User: Here are a target, the RNA 2'-phosphotransferase from Solibacillus, and a 77-residue minibinder.

Target: MTVSIGFYKKIYNWIMSEAKNEVIYRPFILDGNPYKSRLFLVGSNAIPFFKVEQGSEKGFADALLNRDLMEDLYNSEVQHAPREFKGSLHFAKWLQKELNETAVYTSLNTYQVESADELKEVKKENPEAFARGQVIFDEVLNEFQPEIIVLQGTAALNQFKAMYAEQLVIYNSTITKVQHLEAEGAFAEMLDHNGKKVHIFATRSMSYFGKDGSKFECFKNKICEILDN

Starting binder: MTLDEISEKVYRSDEFDDKTIEKLNNILVDVAELYGSSDRDITLEEFLKLAKQVEEIHGQPDLIKKLVDFVKKLYAQ

Predicted structure:
């Protein structure tokens, strides 16, 4: 078994719609042991790569636990190769090569939709399913307890600030836009339930990362400063 | 403590690399099958008895020893 007994049970509970017995949520994609991953990379919503067919639920769950399996599934189904996922793979390679670290890749709302606009329609039409997507993110965060949260994109930044407003300590409230926050390193901090500090970063979507992240050098240096120390 | 909780403690441990963690977790699955549950409390005595049965069935004495030593520490705390 590639993960703990109790954790494997949680994956099935998280991905499935109880009412329809179908995969609705993508709680994360792992690139290692999530209990030892020091970093979360967080988008706004879970952009689906493919539709999970009836009877493929186990294969999907297994792919959540293994980036190579997820990449294989994505390549076999290729209609929705989001640049953000490709950029996230390149970020993962940089993180492993430079820092010998792995990350948990997740979304503030884990409900699988193509866009933030479609997520708004889910909120209107099925508010309980929308809310569960946010609850799953919070449960994933509490389970794995990273040292760093990287919010990629303005939508993720705004959603995170709204969800955790009472817990966040923002260092400089006059800097609000992602393009400026990206240069600041950690722009905020919060405490996890064990009282451990979590450093909060914001950056552009990894869709702009490219092969080696040459446009992200300031952000990469700020990440190194925290993870090397 | 349940076998689910023991399994999570193994995964959080800094004592083992990830390959060893997976192998120890496979042993815990075998123990859970013999015990009949992974979410019911198990005593240290019950765990040690079942771990020895797994060793007799599947071998791997070095991995069993690593797991047993780790679990003994969990119960001592």
């Amino acid at each position: 078994m590639t993960v703990s007994i109790g954790f494997y049970k949680k994956i099935y509970n998280w991905i499935m719609s109880e009412a329809k017995n179908e995969v609705i949520y993508r709680p994360f994609i792992l690139d290692g042991n999530p209990y030892k991953s020091r970093l979360f990379l967080v988008g706004s919503n879970a952009i689906p790569f493919f539709k999970v067919e009836q009877g493929s639920e186990k294969g999907f769950a297994d792919a959540l636990l293994n980036r190579d399996l997820m990449e294989d599934l994505y390549n076999s189904e290729v209609q929705h190769a989001p640049r953000e996922f490709k950029g996230s793979l390149h970020f993962a390679k940089w993180l492993q090569k430079e820092l010998n670290e792995t990350a948990v890749y997740t979304s503030l709302n884990t409900y699988q939709v193509e866009s933030a606009d479609e997520l708004k329609e889910v909120k209107k039409e099925n508010p309980e399913a929308f809310a569960r997507g946010q609850v799953i993110f919070d449960e994933v965060l509490n389970e794995f307890q990273p040292e760093i949260i990287v919010l990629q994109g303005t939508a993720a930044l705004n959603q995170f600030k709204a969800m955790y407003a009472e817990q966040l300590v923002i260092y400089n409230s006059t800097i609000t836009k992602v393009q400026h926050l990206e240069a600041e390193g950690a722009f905020a901090e919060m405490l996890d339930h064990n009282g451990k500090k979590v450093h909060i970063f914001a950056t552009r979507s990894m869709s702009y990362f490219g092969k080696d992240g040459s446009k992200f050098e300031c952000f990469k240096n700020k990440i190194c400063e925290i993870l090397d120390n | 403590m349940t076998l689910d909780e023991i399994s999570e403690k193994v995964y959080r441990s800094d004592e083992f690399d990830d390959k060893t963690i997976e192998k120890l977790n496979n042993i815990l699955v075998d123990v859970a099958e013999l015990y009949g549950s992974s979410d019911r409390d198990i005593t240290l005595e019950e765990f040690l008895k079942l771990a020895k049965q797994v060793e007799e069935i599947h071998g791997q004495p070095d991995l069993i020893k690593k797991l047993v030593d780790f679990v003994k520490k969990l119960y001592a705390q």

How does the binder sit?

Model: The structures are models, and every binding outcome is a computed prediction. The binder's first two helices lie against the target's N-terminal stretch and its loop bearing N33, Y35 and K36. On helix 1, binder D4 forms a salt bridge with target K9, S7 rests against target S4 and I5, and Y11 and R12 meet target Y35.

User: Is predicted binding gained or reduced with S38Y?

Model: Reduced. The binder's loop serine hydrogen-bonds to target K9. With tyrosine, the mutant has no reliable placement, so the cause is unclear.

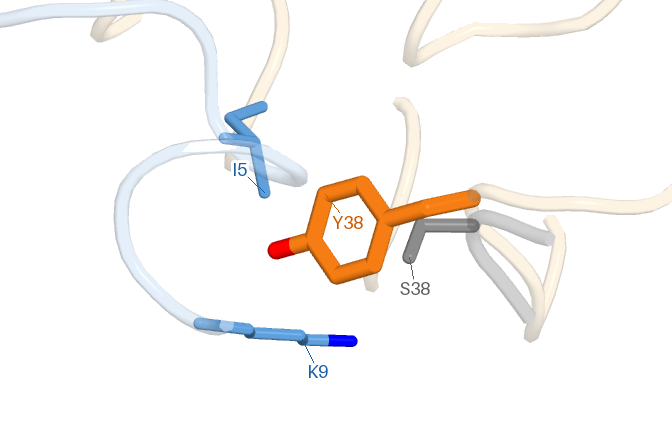
S38Y near target I5 and K9, with the old side chain gray, the new one orange and target residues blue. Throughout, dashed lines are the polar contacts of just the one model drawn; the text counts only contacts that most of the models share.

User: If E22P were built, would it be expected to beat the baseline, the best design so far?

Model: Probably not; they'd be even. On helix 2, glutamate only grazes target M1 and T2, and proline grazes M1. Binder D14 gains a salt bridge to target K36 while binder D18 loses its hydrogen bond to target N33, changes that may offset each other.

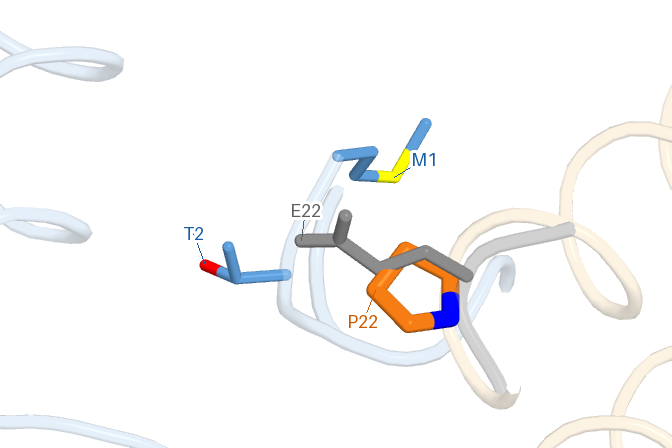
E22P beside target M1 and T2.

User: Tell me whether Y11K with H58N gains or loses predicted affinity.

Model: It loses affinity, and its pose is uncertain. Binder Y11 lies against target T2, V3, S4 and Y35, a surface that flexible, charged lysine may cover poorly. H58 on helix 3 has no steady contact, but the mutations aren't separated.

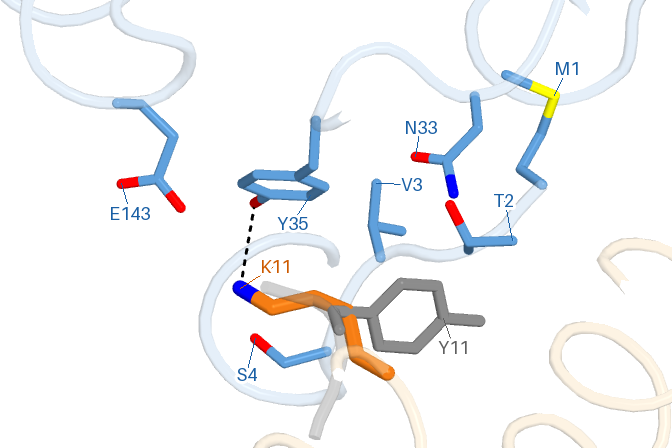
Y11K among target T2, V3, S4, N33 and Y35.

User: Is modelled binding gained or reduced with L3Y?

Model: Reduced. This helix 1 leucine only brushes target I5, and the tyrosine mutant can't be placed with confidence. So light a contact doesn't explain the loss.

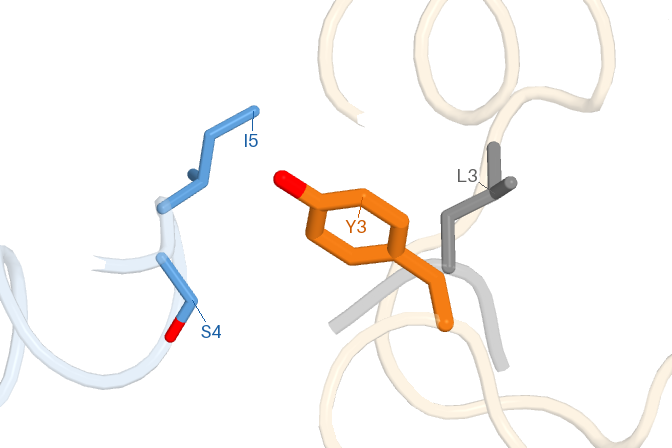
L3Y near target S4 and I5.

User: Would L3S with R12I be expected to outdo the baseline?

Model: Probably not; it would fall short, with no dependable pose. Binder R12 leans on target Y35 and hydrogen-bonds to the backbone of target E143, which isoleucine's side chain cannot do. Trimming L3 beside target I5 may also contribute.

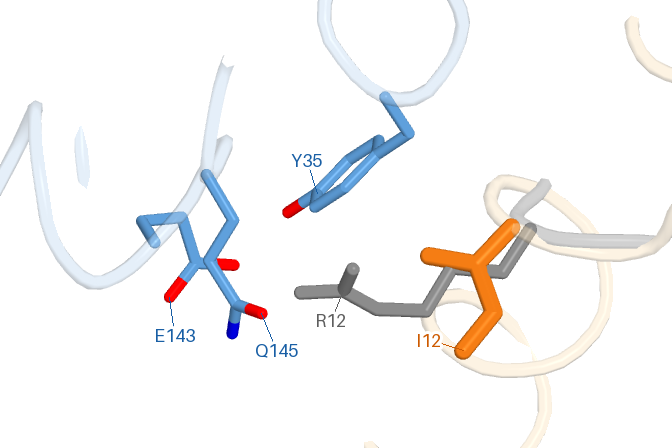
R12I near target Y35, E143 and Q145.

User: Does E8W with Y11T gain or lose computed affinity?

Model: It loses affinity, and its placement is doubtful. Tryptophan removes a negative charge near target E143 but adds bulk, while threonine gives up the ring lying against target V3 and Y35. Either could be responsible.

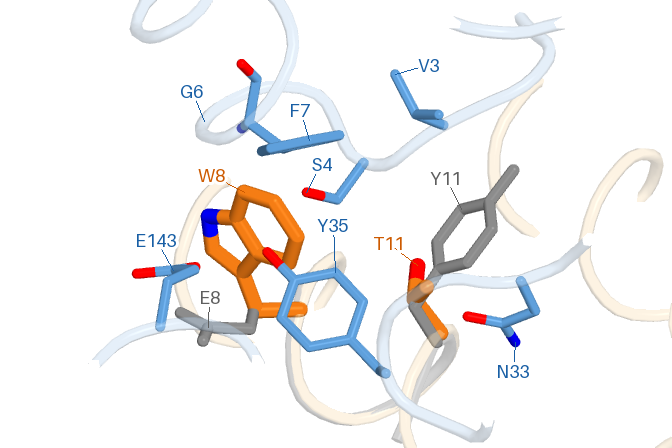
Y11T and E8W, laid onto the earlier design's pose, near target V3, N33, Y35 and E143.

User: Is predicted binding gained or reduced with E8R?

Model: Gained, by a large margin. Binder E8 puts its negative charge close to target E143. Arginine forms a salt bridge with that glutamate and lies against target Y35, so repulsion apparently gives way to attraction. This mutant becomes the baseline.

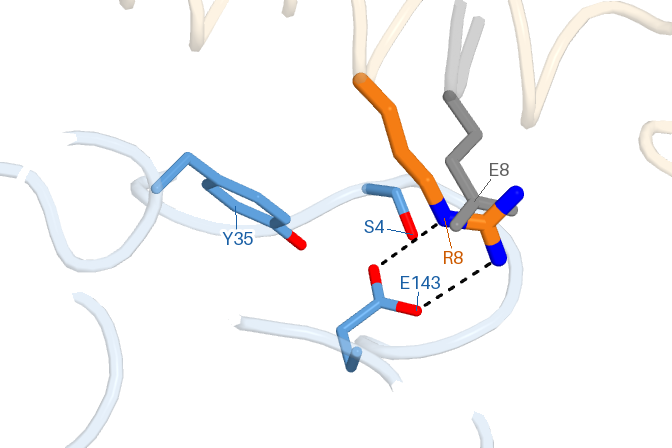
E8R beside target S4, Y35 and E143.

User: Would S38Y be expected to beat this new baseline?

Model: Probably not; they'd be even. Here the serine touches target I5. Tyrosine reaches target G6 and K9 as well, and binder D4 gains a hydrogen bond to target S4, yet the extra contact brings no clear benefit. Serine stays.

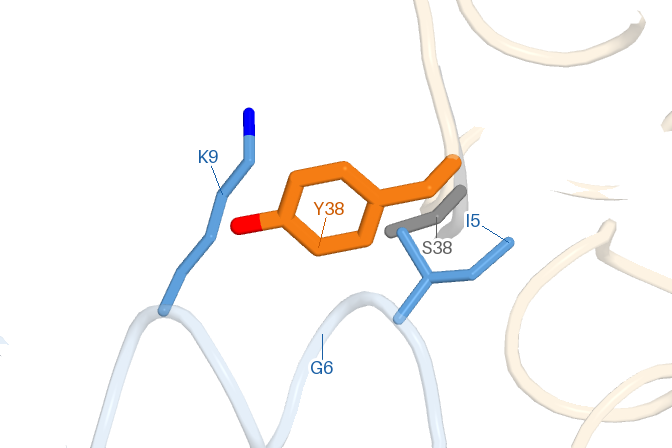
S38Y against target I5, G6 and K9.

User: Tell me whether S7T with Y11N gains or loses modelled affinity.

Model: It loses a great deal, and no trustworthy pose emerges. Threonine adds a branch where binder S7 sits against target S4, and asparagine removes the ring covering target T2, V3 and Y35. Ring loss would fit the earlier Y11 mutants, though each carries another mutation.

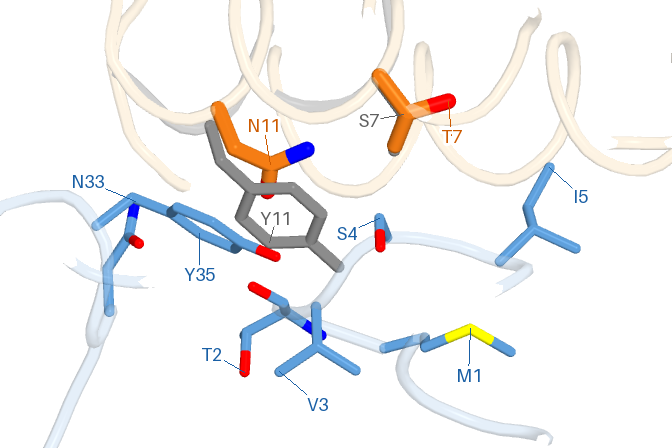
Y11N and S7T near target T2, V3, S4, I5 and Y35.

User: Is computed binding gained or reduced with Y11F and K49A?

Model: Gained. Phenylalanine gives up tyrosine's hydrogen bonds to the backbone of target M1, T2 and V3. It still covers T2, V3 and Y35, adds S4, and keeps the backbone hydrogen bond to target N33, so the hydroxyl looks dispensable. Position 49 on helix 3 has no steady contact either way, but the credit can't be divided. Both mutations are kept.

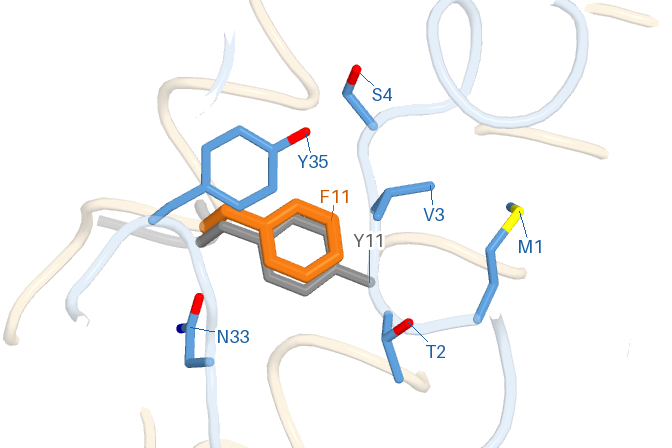
Y11F among target T2, V3, S4, N33 and Y35.

User: Would a V29A mutant be expected to beat the baseline?

Model: Most likely, yes. On helix 2, valine presses against target M1 and I5, which alanine only skims. Binder D4 gains a hydrogen bond to target S4 and contact with G6, while binder N25 loses its bond to the backbone of target V3. The smaller residue may let helix 1 settle better. A29 joins the baseline.

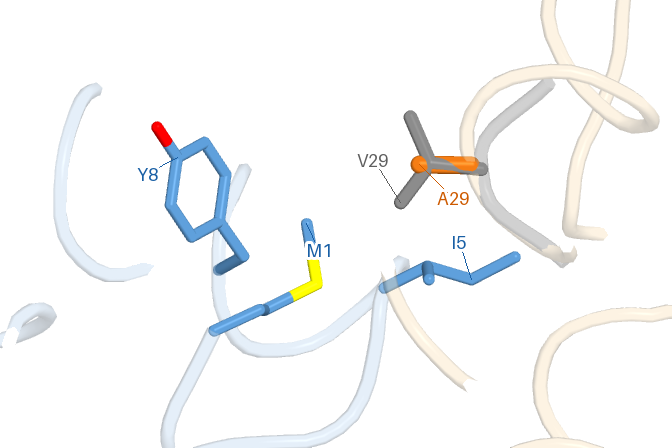
V29A near target M1, I5 and Y8.

User: Does S38Y with Q53R gain or lose predicted affinity?

Model: It gains affinity. Tyrosine extends the loop's contact from target I5 to G6 and K9, and binder N25 regains its bond to target V3. Position 53 on helix 3 makes no steady contact as either residue. S38Y alone doesn't help the earlier baselines, so the gain could reflect R53, the changed surroundings or both. The pair carries forward.

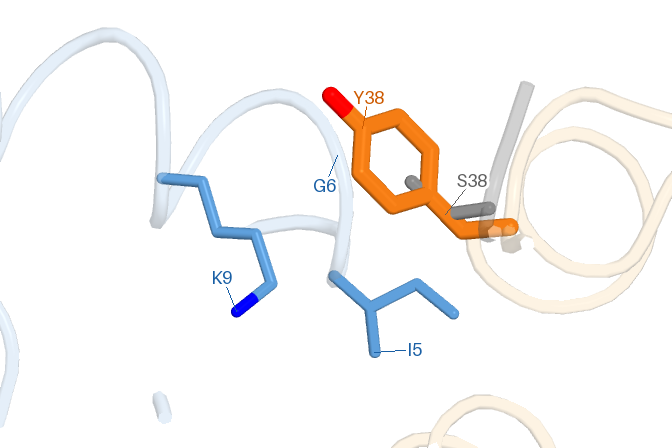
S38Y beside target I5, G6 and K9.

User: Is modelled binding gained or reduced with A29F and Y38G?

Model: Reduced. Phenylalanine reaches target M1 and Y8, but glycine abandons the contact with target I5, G6 and K9, and binder D4 loses its bond to target S4. Bulk at 29, the missing ring at 38, or both may be the cause.

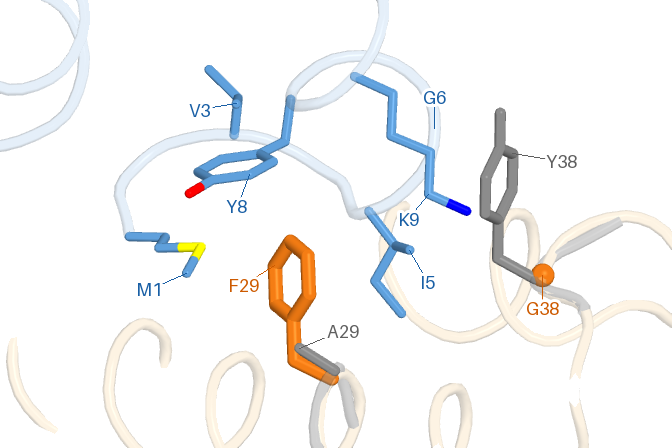
A29F and Y38G near target M1, I5, G6, Y8 and K9.

User: Would E46Q be expected to improve on the baseline?

Model: Probably not; they'd be even. Neither residue at this helix 3 position contacts the target steadily, which may be why removing the charge matters little. E46 stays.

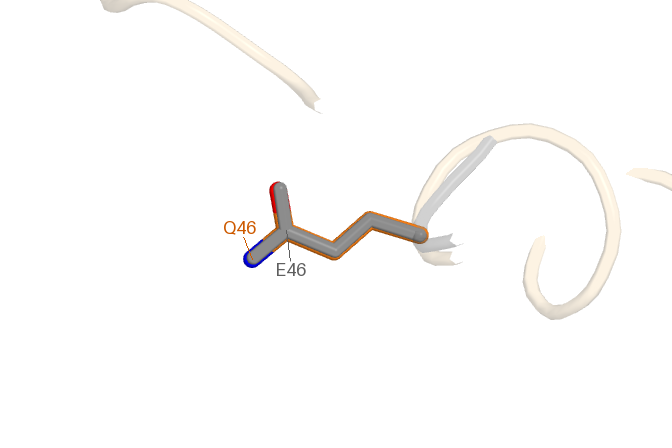
E46Q, with no target residue close enough to be drawn.

User: Tell me whether N25F with Y38W gains or loses computed affinity.

Model: It loses heavily, and its pose is unreliable. Phenylalanine's side chain cannot make binder N25's hydrogen bond to the backbone of target V3. Tryptophan may also be too large for tyrosine's place against target I5, G6 and K9.

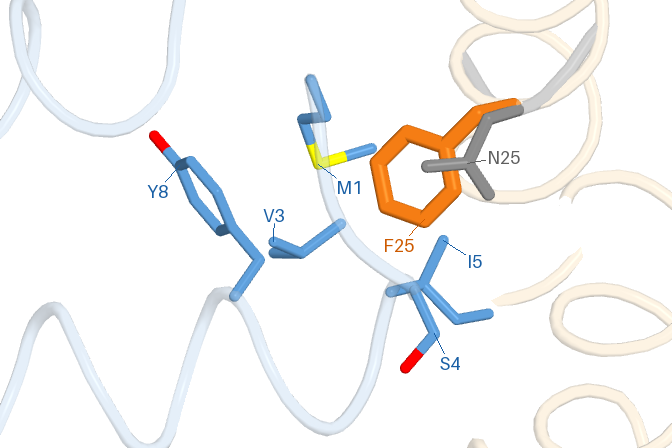
N25F, laid onto the earlier design's pose, near target M1, V3, S4, I5 and Y8.

User: Is predicted binding gained or reduced with R8E and E22Q?

Model: Greatly reduced. Glutamate at binder position 8 still touches target Y35, but faces target E143 with a like charge. Binder E22 forms a salt bridge with target R67 in this baseline, whereas glutamine merely brushes target M1 and T2. Binder N26 also loses its bond to the backbone of target M1. Given the E8R result, the charge reversal probably accounts for much of the drop.

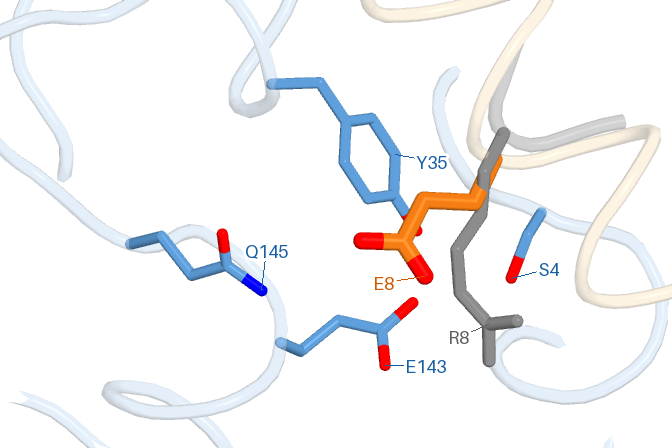
R8E near target Y35, E143 and Q145.

User: Would I21L be expected to beat the baseline?

Model: Probably not; it would fall short. Both residues at this helix 2 position lightly touch target N33 and K36. Binder D14 gains a salt bridge to K36, while binder F11 loses contact with target S4. These small shifts don't clearly explain the loss.

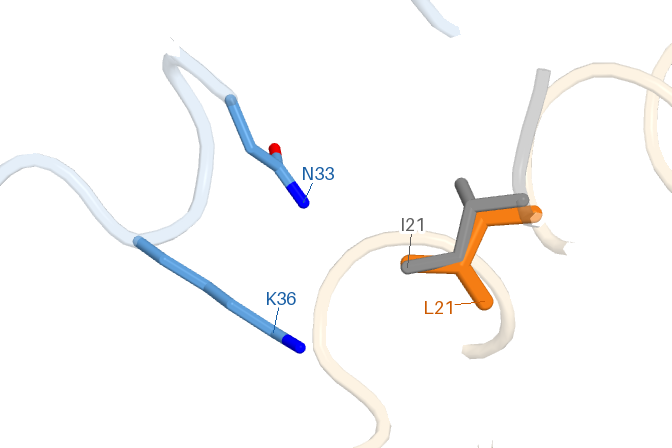
I21L beside target N33 and K36.

User: Which design is best overall?

Model: The one carrying E8R, Y11F, V29A, S38Y, K49A and Q53R. It is predicted to bind far better than the start, with a confidently modelled interface.

Final binder: MTLDEISRKVFRSDEFDDKTIEKLNNILADVAELYGSYDRDITLEEFLALAKRVEEIHGQPDLIKKLVDFVKKLYAQ

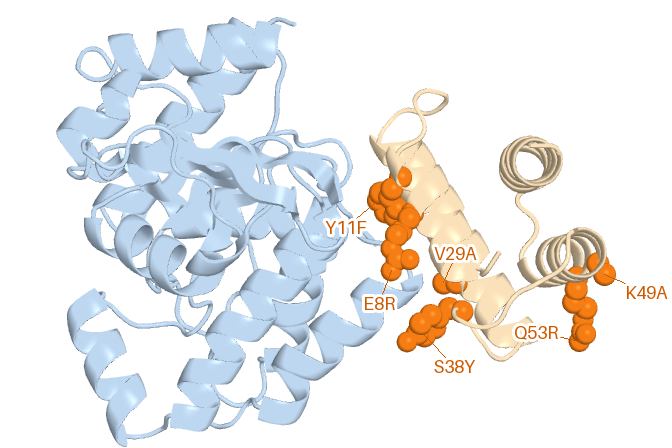
The final complex, with the target pale blue, the binder pale orange and side chains that differ from the start as orange spheres.

User: What does this target want from a binder?

Model: The predictions most clearly favor arginine at binder position 8, pairing with target E143 and lying against Y35. They also favor an aromatic ring at 11 over target T2 to S4 and Y35, and a small alanine at 29. Tyrosine at 38 covers target I5, G6 and K9, though its value seems to depend on context.

The best model also keeps binder D4 and S7 against target S4 to G6, and binder R12 against target Y35 and E143. Polar residues complete the interface: binder S13 bonds through its backbone to target K36, D18 to target N33, E22 to target R67, and N25 and N26 to the backbone of target V3 and M1.

The predictions disfavor a negative charge at binder position 8, tyrosine at 3 and leucine at 21. On the weaker evidence of paired mutations, they also disfavor losing the ring at 11, replacing R12 with isoleucine, phenylalanine at 25 or 29, and glycine or tryptophan at 38.